The site on this target, a phosphoglycolate phosphatase from Bdellovibrionota, mixes greasy and charged chemistry. Leucine and isoleucine side chains lie among arginines and carboxylates, so a binder has to cover the former without leaving the latter buried and unpaired. All structures and outcomes here were computed, with each substitution's effect inferred from a predicted complex and never measured.

Target sequence: MKKYIVFDCDGTLVDTSQLRYALYPGIKELLISLSADSLIYVWTARDRRSTLRILDELKILALFEQICTVDDALPKPHISGLQEMVGDFKKSQICVIGDTSNDILGAKNFGVKSVAASWNPSVNAVVMKEAGADFIALKPQDCLEWLTKNIC

Starting minibinder, 73 residues: MPFELPPEERREFYRKEFRFVQLVFRIEDGRATEEDRAEAERLAEELEEALAGAAGYQRGPFRAFLDDPAAWP

The two are predicted to dock like this:
Amino acid sequence: MKKYIVFDCDGTLVDTSQLRYALYPGIKELLISLSADSLIYVWTARDRRSTLRILDELKILALFEQICTVDDALPKPHISGLQEMVGDFKKSQICVIGDTSNDILGAKNFGVKSVAASWNPSVNAVVMKEAGADFIALKPQDCLEWLTKNIC
Amino acid sequence: MPFELPPEERREFYRKEFRFVQLVFRIEDGRATEEDRAEAERLAEELEEALAGAAGYQRGPFRAFLDDPAAWP
Repeated sequence: MKKYIVFDCDGTLVDTSQLRYALYPGIKELLISLSADSLIYVWTARDRRSTLRILDELKILALFEQICTVDDALPKPHISGLQEMVGDFKKSQICVIGDTSNDILGAKNFGVKSVAASWNPSVNAVVMKEAGADFIALKPQDCLEWLTKNIC
Repeated sequence: MPFELPPEERREFYRKEFRFVQLVFRIEDGRATEEDRAEAERLAEELEEALAGAAGYQRGPFRAFLDDPAAWP
């Protein structure tokens, strides 16, 4: 049963609080594990050139089926990016993962479930729950387990 | 801007685009091999051919970015 998992980039996959950008611990493992039975996507407020460059330098660009940036569609929480990437799929098979309320609101506007990326220490779980997050994941492994159980 | 290719063709297009972009970055960084350049040229041709029937795509021509990698958007 195929899943379609949409990730924000900055603050979700990539820790941009450092001089040299790095993946949050556990992210590479999460993406590889999902690739066995899922298609994975990026939905970001960043421009396309810098997004592709960062993901290439971090050795994860090729893992993604498609990447939607502010150069490609109207910005979050507008649903046009989600519609383009995953609009043809059953909503119950789609989940958005992000660290800001715009990710959660965009998922809600599109009618799909969402996970707050609380492995980012800047995430306020109360705010994300109030925005409508279906799960607050403290670690990428928690996200993987929740997706396996809840997205079908 | 909606990309108008059918879904399977669109997925193939993006797979090729990501590989092309990786090669463009290698060229820009001065690390591309002769094989990398040949692959990038083939991909540029394939991507441009795919666009010949597509409306709404704004990033092309791909071949120009082999000569000027920094201009790639």

The starting design, the first baseline, laid its first helix across the site. Binder Y14, F18, V21 and F25 covered a strip running from target Q66 and I67 to L61 and L52, with salt bridges on either side. Near the binder's C-terminus, W72 rested against target R48, R49 and L52.

## Round 1

In R10K+D29S, binder R10 had been hydrogen-bonded to the backbone of target E84, and D29 paired with target R53. The variant was predicted to bind more loosely than the baseline. K10 formed a salt bridge with E84, but S29 made no lasting contact, so the new ion pair may not have repaid what was lost.

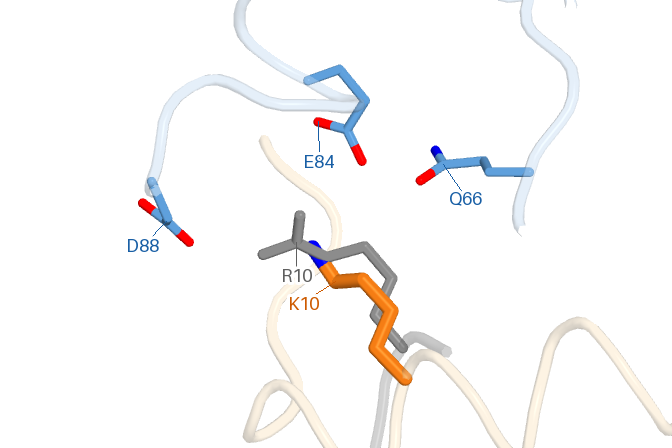
R10K near target Q66, E84 and D88, with the old side chain gray, the new one orange and target residues blue. Dashes in these pictures mark polar contacts in a single prediction; some don't hold up in repeat predictions, and the text doesn't count them.

## Round 2

F25E+D29E replaced the ring lying against target L52, R53 and D56 and lengthened the acidic partner of R53. Computed binding was much weaker, and no reliable complex emerged. A carboxylate at binder position 25 would probably cover L52 poorly and repel D56.

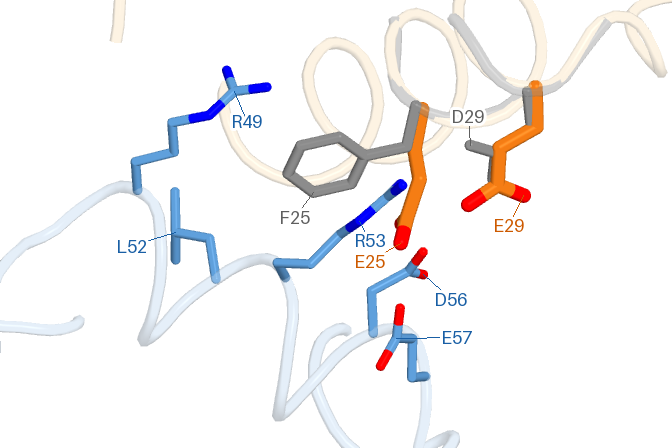
F25E+D29E laid onto the earlier pose, with target L52, R53 and D56.

## Round 3

D29Y+A70W put aromatics in place of the partner of target R53 and an alanine that grazed target R49. With these in place, predicted binding fell far below the baseline. The binder could not be placed with confidence, perhaps because of the lost charge or the added bulk.

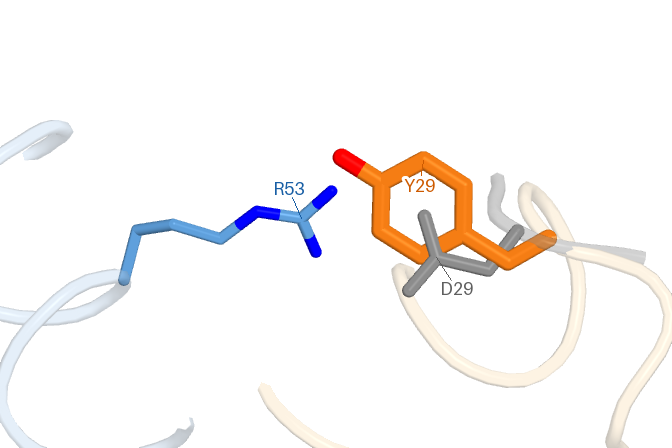
D29Y laid onto the earlier pose, beside target R53.

## Round 4

V21L+E28Y+P69Q+A70E changed a valine touching target L52 and the residues meeting target R49 through a salt bridge (E28), a backbone hydrogen bond (P69) and a glancing contact (A70). The modelled interaction suffered badly. With no dependable pose, disruption around R49 could not be told apart from crowding at L52.

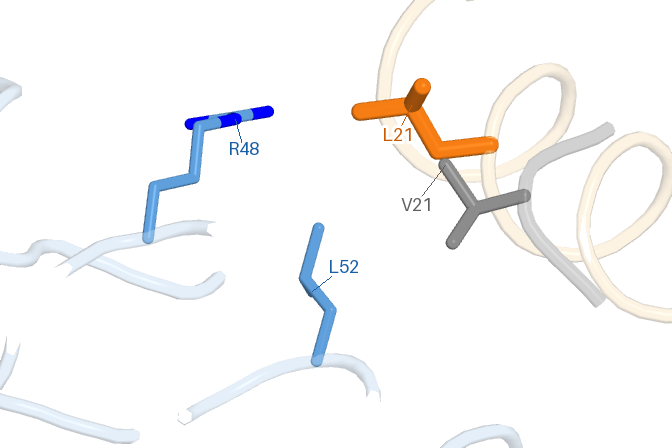
V21L with target R48 and L52.

## Round 5

F18Y+A55P added a hydroxyl to the ring touching target L61, Q66 and I67, and changed a loop residue with no target contact. The computed call was better, and this became the baseline. Y18 kept the ring's contacts, reached target L52 and hydrogen-bonded to the backbone of I67. Tyrosine plausibly suits a greasy patch edged by exposed backbone, although P55, still out of contact, may have helped by stiffening its loop.

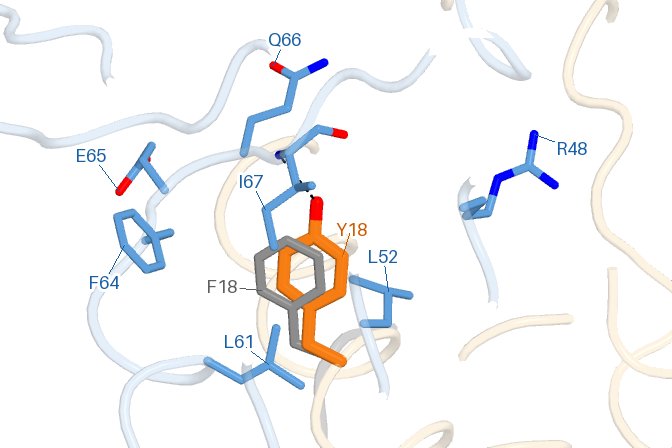
F18Y among target L52, L61, Q66 and I67.

## Round 6

Y18A+R59L removed that tyrosine, along with an arginine that paired with target D72 while pressing against like-charged target R48. The variant was predicted to bind far more loosely and had no trustworthy pose. Alanine would probably leave a hollow over target L61 and I67, though the lost salt bridge could also have mattered.

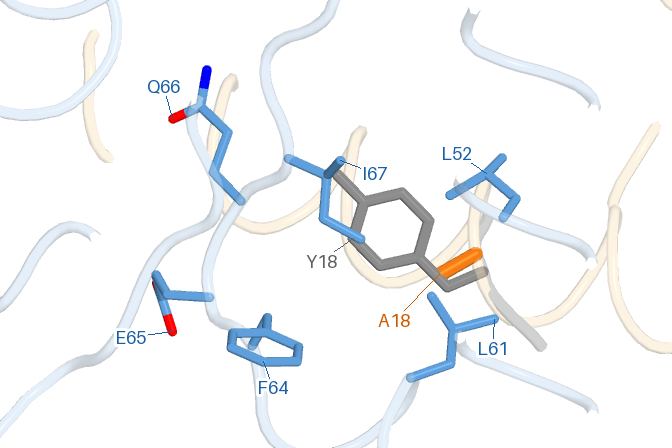
Y18A with target L52, L61, Q66 and I67.

## Round 7

P7L+E35A changed residues in the binder's first and second helices, neither in sustained contact with the target. Computed binding was tighter, and both substitutions were carried forward. L7 settled against target F89 and the backbone of binder P73 gained a hydrogen bond to target R48, while A35 stayed clear. Extra hydrophobic burial at the edge of the site is a likely explanation.

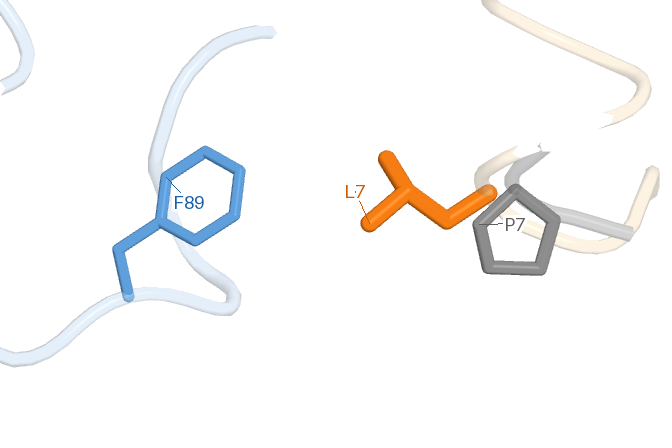
P7L beside target F89.

## Round 8

E28K+R59M reversed the charge of a glutamate now bridging target R49 and R53, and neutralized the partner of target D72. With these in place, predicted binding was much weaker than the baseline's. K28 sat near R49, probably repelling it, and M59 retained only contact with target R48. Binder E17 gained a salt bridge to R48, while P73 lost its hydrogen bond there.

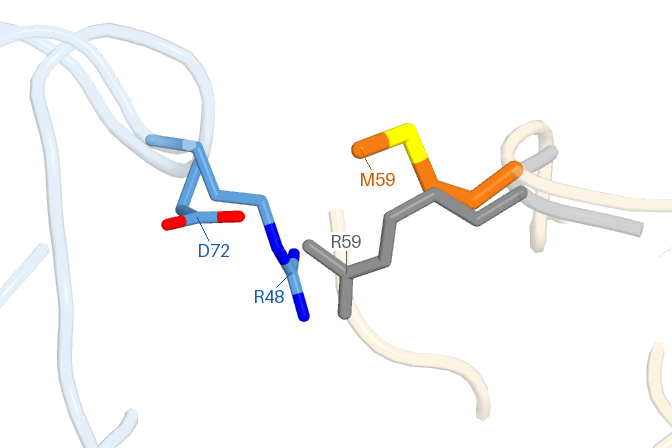
R59M with target R48 and D72.

## Round 9

Y14L+Y18F+Q22L+W72K altered the residues hydrogen-bonded to target Q66, I67, D56 and R49, respectively. The modelled interaction suffered severely, leaving no credible pose. Phenylalanine at binder position 18 had supported a complex in the starting design, so its return alone seems unlikely to explain this.

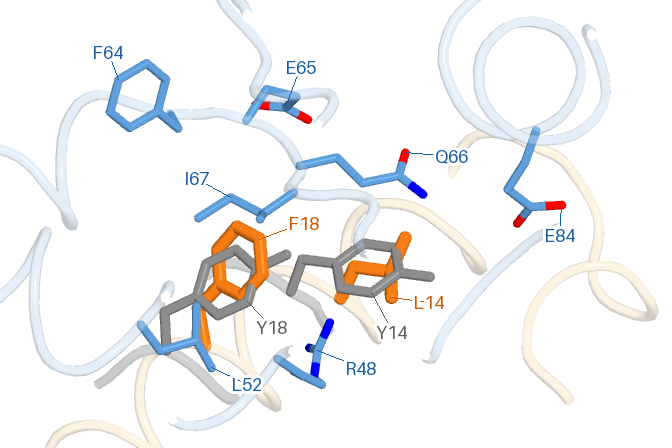
Y18F+Y14L near target L52, Q66 and I67.

## Round 10

R10M+Y14G+Y18T+Q22N replaced an arginine now paired with target D88, both tyrosines around target Q66, and the glutamine bonded to target D56. The computed call was far worse. No convincing complex formed, plausibly because the smaller side chains stripped away much of the helix's contact surface and glycine weakened the helix itself.

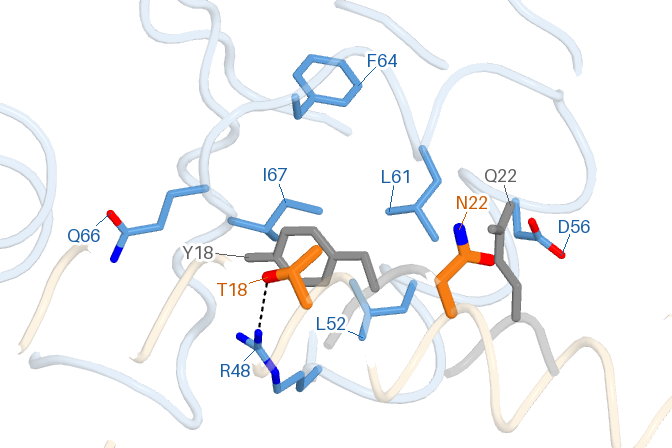
Y18T+Q22N with target D56, L61, Q66 and I67.

## Round 11

R10T+F25R exchanged the partner of target D88 and the ring over target L52, R53 and D56. The variant was predicted to bind much more loosely, and its placement was uncertain. Arginine at binder position 25 might pair with D56, but would also bring positive charge up to R53.

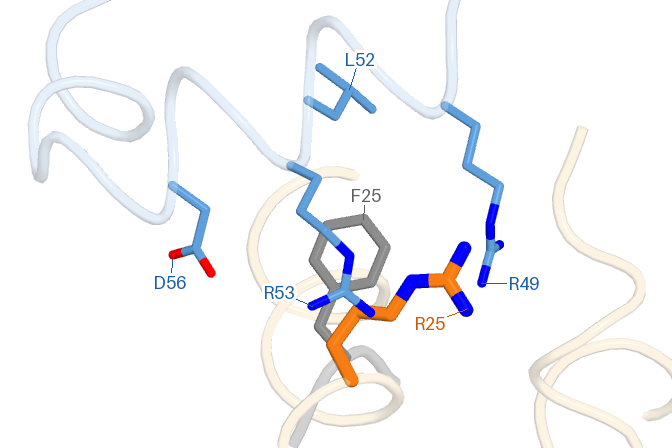
F25R laid onto the earlier pose, with target L52, R53 and D56.

## Round 12

Y18Q+Q22L changed the tyrosine spanning target L52, L61, Q66 and I67, and the glutamine touching L61 and bonded to target D56. Computed binding was far weaker. Q18 touched L61 and bonded to the backbone of target L61 and F64, while L22 lay against D56 and L61 with no hydrogen bond. Neighboring contacts shifted too, breaking the links from binder R11 to target E65 and Y14 to Q66. New backbone bonds apparently could not offset the losses.

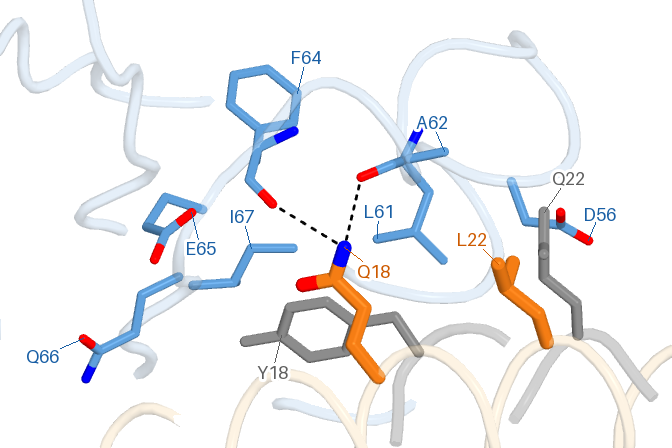
Y18Q+Q22L with target D56, L61, F64 and Q66.

## Round 13

Y18R+D29E replaced the same tyrosine and the aspartate paired with target R53. With these in place, predicted binding dropped well below the baseline. E29 preserved the salt bridge, which points toward position 18 as the cause. R18 touched target L61 and bonded to the backbone of F64 and E65, but gave up L52, Q66 and I67.

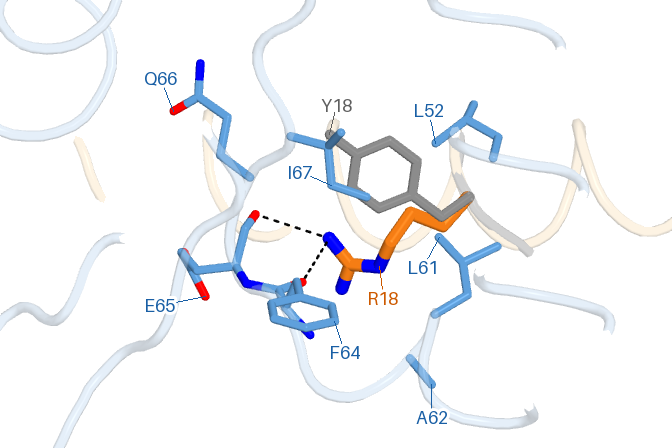
Y18R with target L61, F64, E65 and I67.

## Round 14

F25M+P73D changed the ring over target L52, R53 and D56, and the terminal proline whose backbone bonded to target R48. The modelled interaction suffered greatly, with no reliable pose. Methionine is hydrophobic, but may lack the flat, rigid face this surface needs.

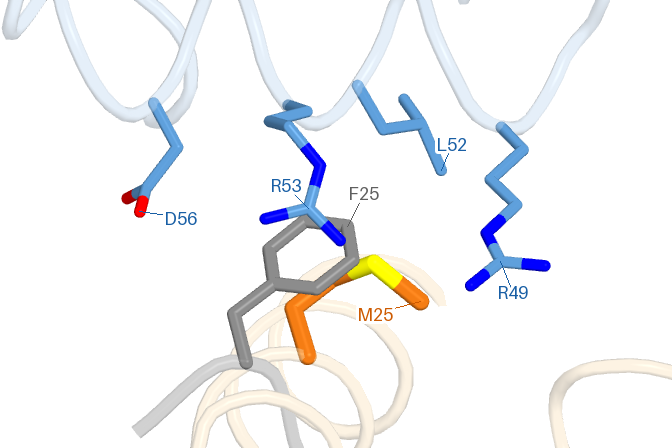
F25M with target L52, R53 and D56.

## Round 15

E17Y+G56E+W72F+P73D changed E17 and G56, then out of contact, plus the tryptophan against target R48, R49 and L52 and the proline bonded to R48. The computed call was better, making this the baseline.

Y17 only brushed R48 and L52, and E56, F72 and D73 made no lasting target contact. Instead, binder F65 came to rest on target R49 and L52, and binder F3 on target E84. Binder R59 left both target D72 and like-charged R48. The gain may reflect this rearrangement, with no single substitution creditable. That P73D was tolerated here casts more suspicion on F25M in round 14.

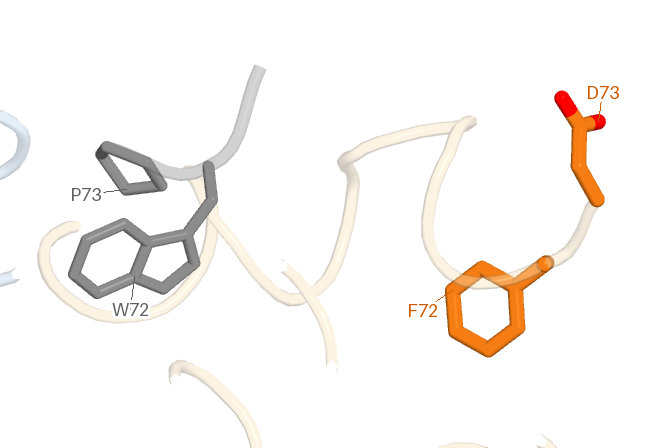
W72F+P73D with the old binder laid onto the new pose and no target residue near enough to draw.

## Round 16

F3Y+R10W+Q22N+A64E changed residues touching target E84 (F3), D88 (R10), D56 and L61 (Q22) and, lightly, R48 (A64). The variant was predicted to bind more loosely. Y3 and W10 fell out of contact, and the shorter N22 kept the hydrogen bond to D56 but missed L61. These losses seemingly outweighed a new salt bridge from E64 to R48.

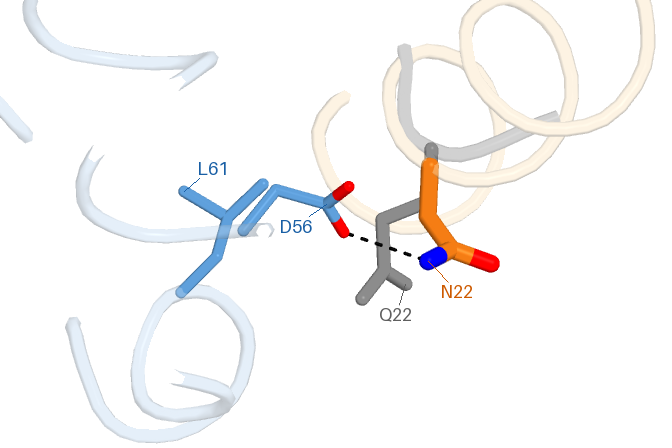
Q22N with target D56 and L61.

## Round 17

F3R+F25Y+E28I+D29N changed the rings on target E84 and L52 and neutralized the acids facing target R49 and R53. Computed binding was much weaker, without a dependable pose. Leaving those arginines without these partners is a plausible cause, so tyrosine at binder position 25 could not be judged separately.

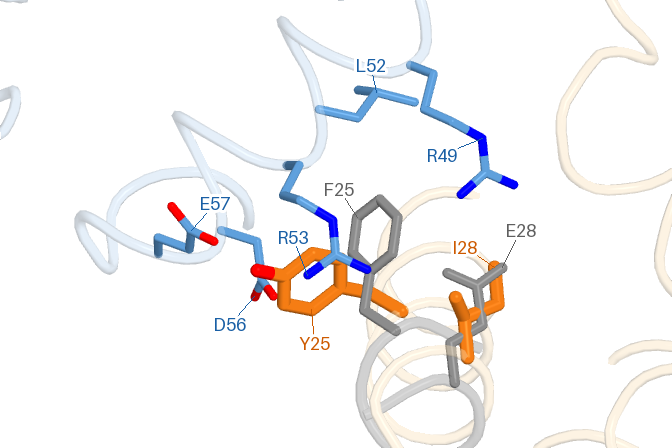
F25Y+E28I laid onto the earlier pose, with target R49, L52 and R53.

## Round 18

R10H+F25Q+D29W+D68N removed the ring over target L52 and the charged partners of target D88, R53 and R49. With these in place, predicted binding was far weaker than the baseline's. The pose was unresolved, and both lost burial and lost charge pairing may have contributed.

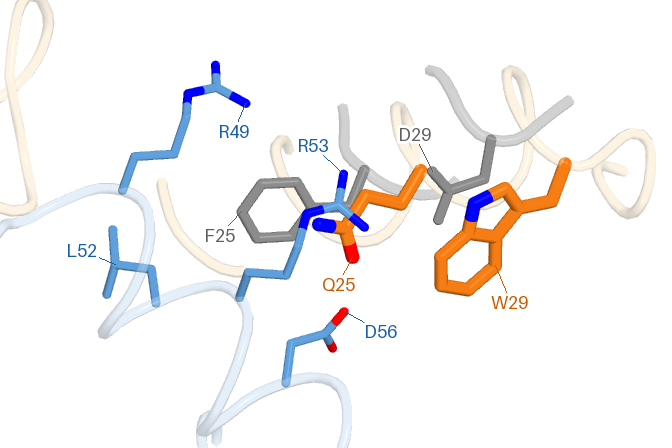
F25Q+D29W laid onto the earlier pose, with target R49, L52, R53 and D56.

## Round 19

F3R+Y14W+Y18I+P61K changed the ring on target E84, both tyrosines around target Q66, and a proline skimming target R48 and D72. The modelled interaction suffered. R3 stayed on E84 and paired with target D88, and K61 only grazed R48. W14 touched Q66 without hydrogen-bonding, I18 reached only target L61, and binder Q22 and F65 also lost contacts. Thinner coverage of the center probably cost more than the peripheral salt bridge returned.

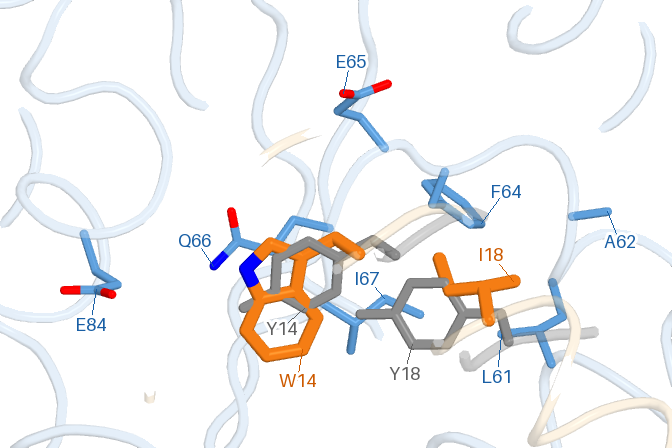
Y18I+Y14W with target L61, Q66 and I67.

## What the site asks of a binder

The best design came from round 15 and carried P7L+E17Y+F18Y+E35A+A55P+G56E+W72F+P73D. Its interface was modelled confidently, and its predicted binding was far better than the starting design's.

Final sequence: MPFELPLEERREFYRKYYRFVQLVFRIEDGRATEADRAEAERLAEELEEALAGAPEYQRGPFRAFLDDPAAFD

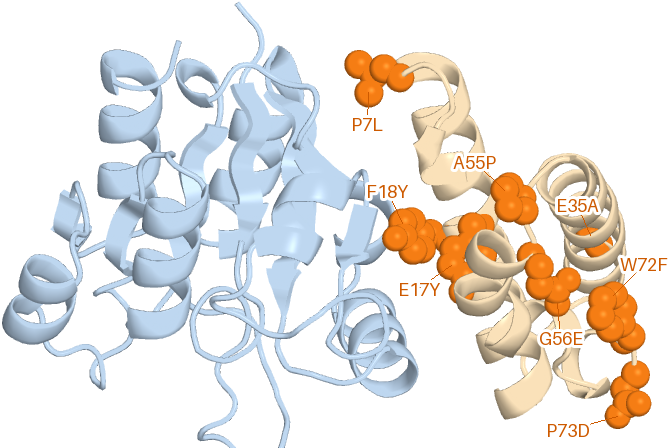
The final complex, with the target pale blue, the binder pale orange and side chains differing from the start as orange spheres.

The predictions favor an aromatic center on the binder's first helix. Tyrosine at position 18 covers target L52, L61, Q66 and I67 while bonding to backbone, and phenylalanine at 25 lies over target L52, R53 and D56. Every variant replacing Y18 or F25 fared worse, although each carried other substitutions too. Binder Y14 and Q22 combine surface contact with hydrogen bonds to target Q66 and D56, and V21 helps cover L52.

Around that center, the predictions favor complementary charge: acids at binder positions 28, 29 and 68 for target R49 and R53, and arginines at 10 and 11 for target D88 and E65. Hydrophobic binder residues F3, L7 and F65 extend the interface to target E84, F89 and the R49/L52 surface, whereas the contacts of binder R59 and W72 proved dispensable once F65 took part. The changes to avoid, on these predictions, are shrinking or charging the central rings, removing the acids that face the target's arginines, and giving up central coverage for a salt bridge at the rim.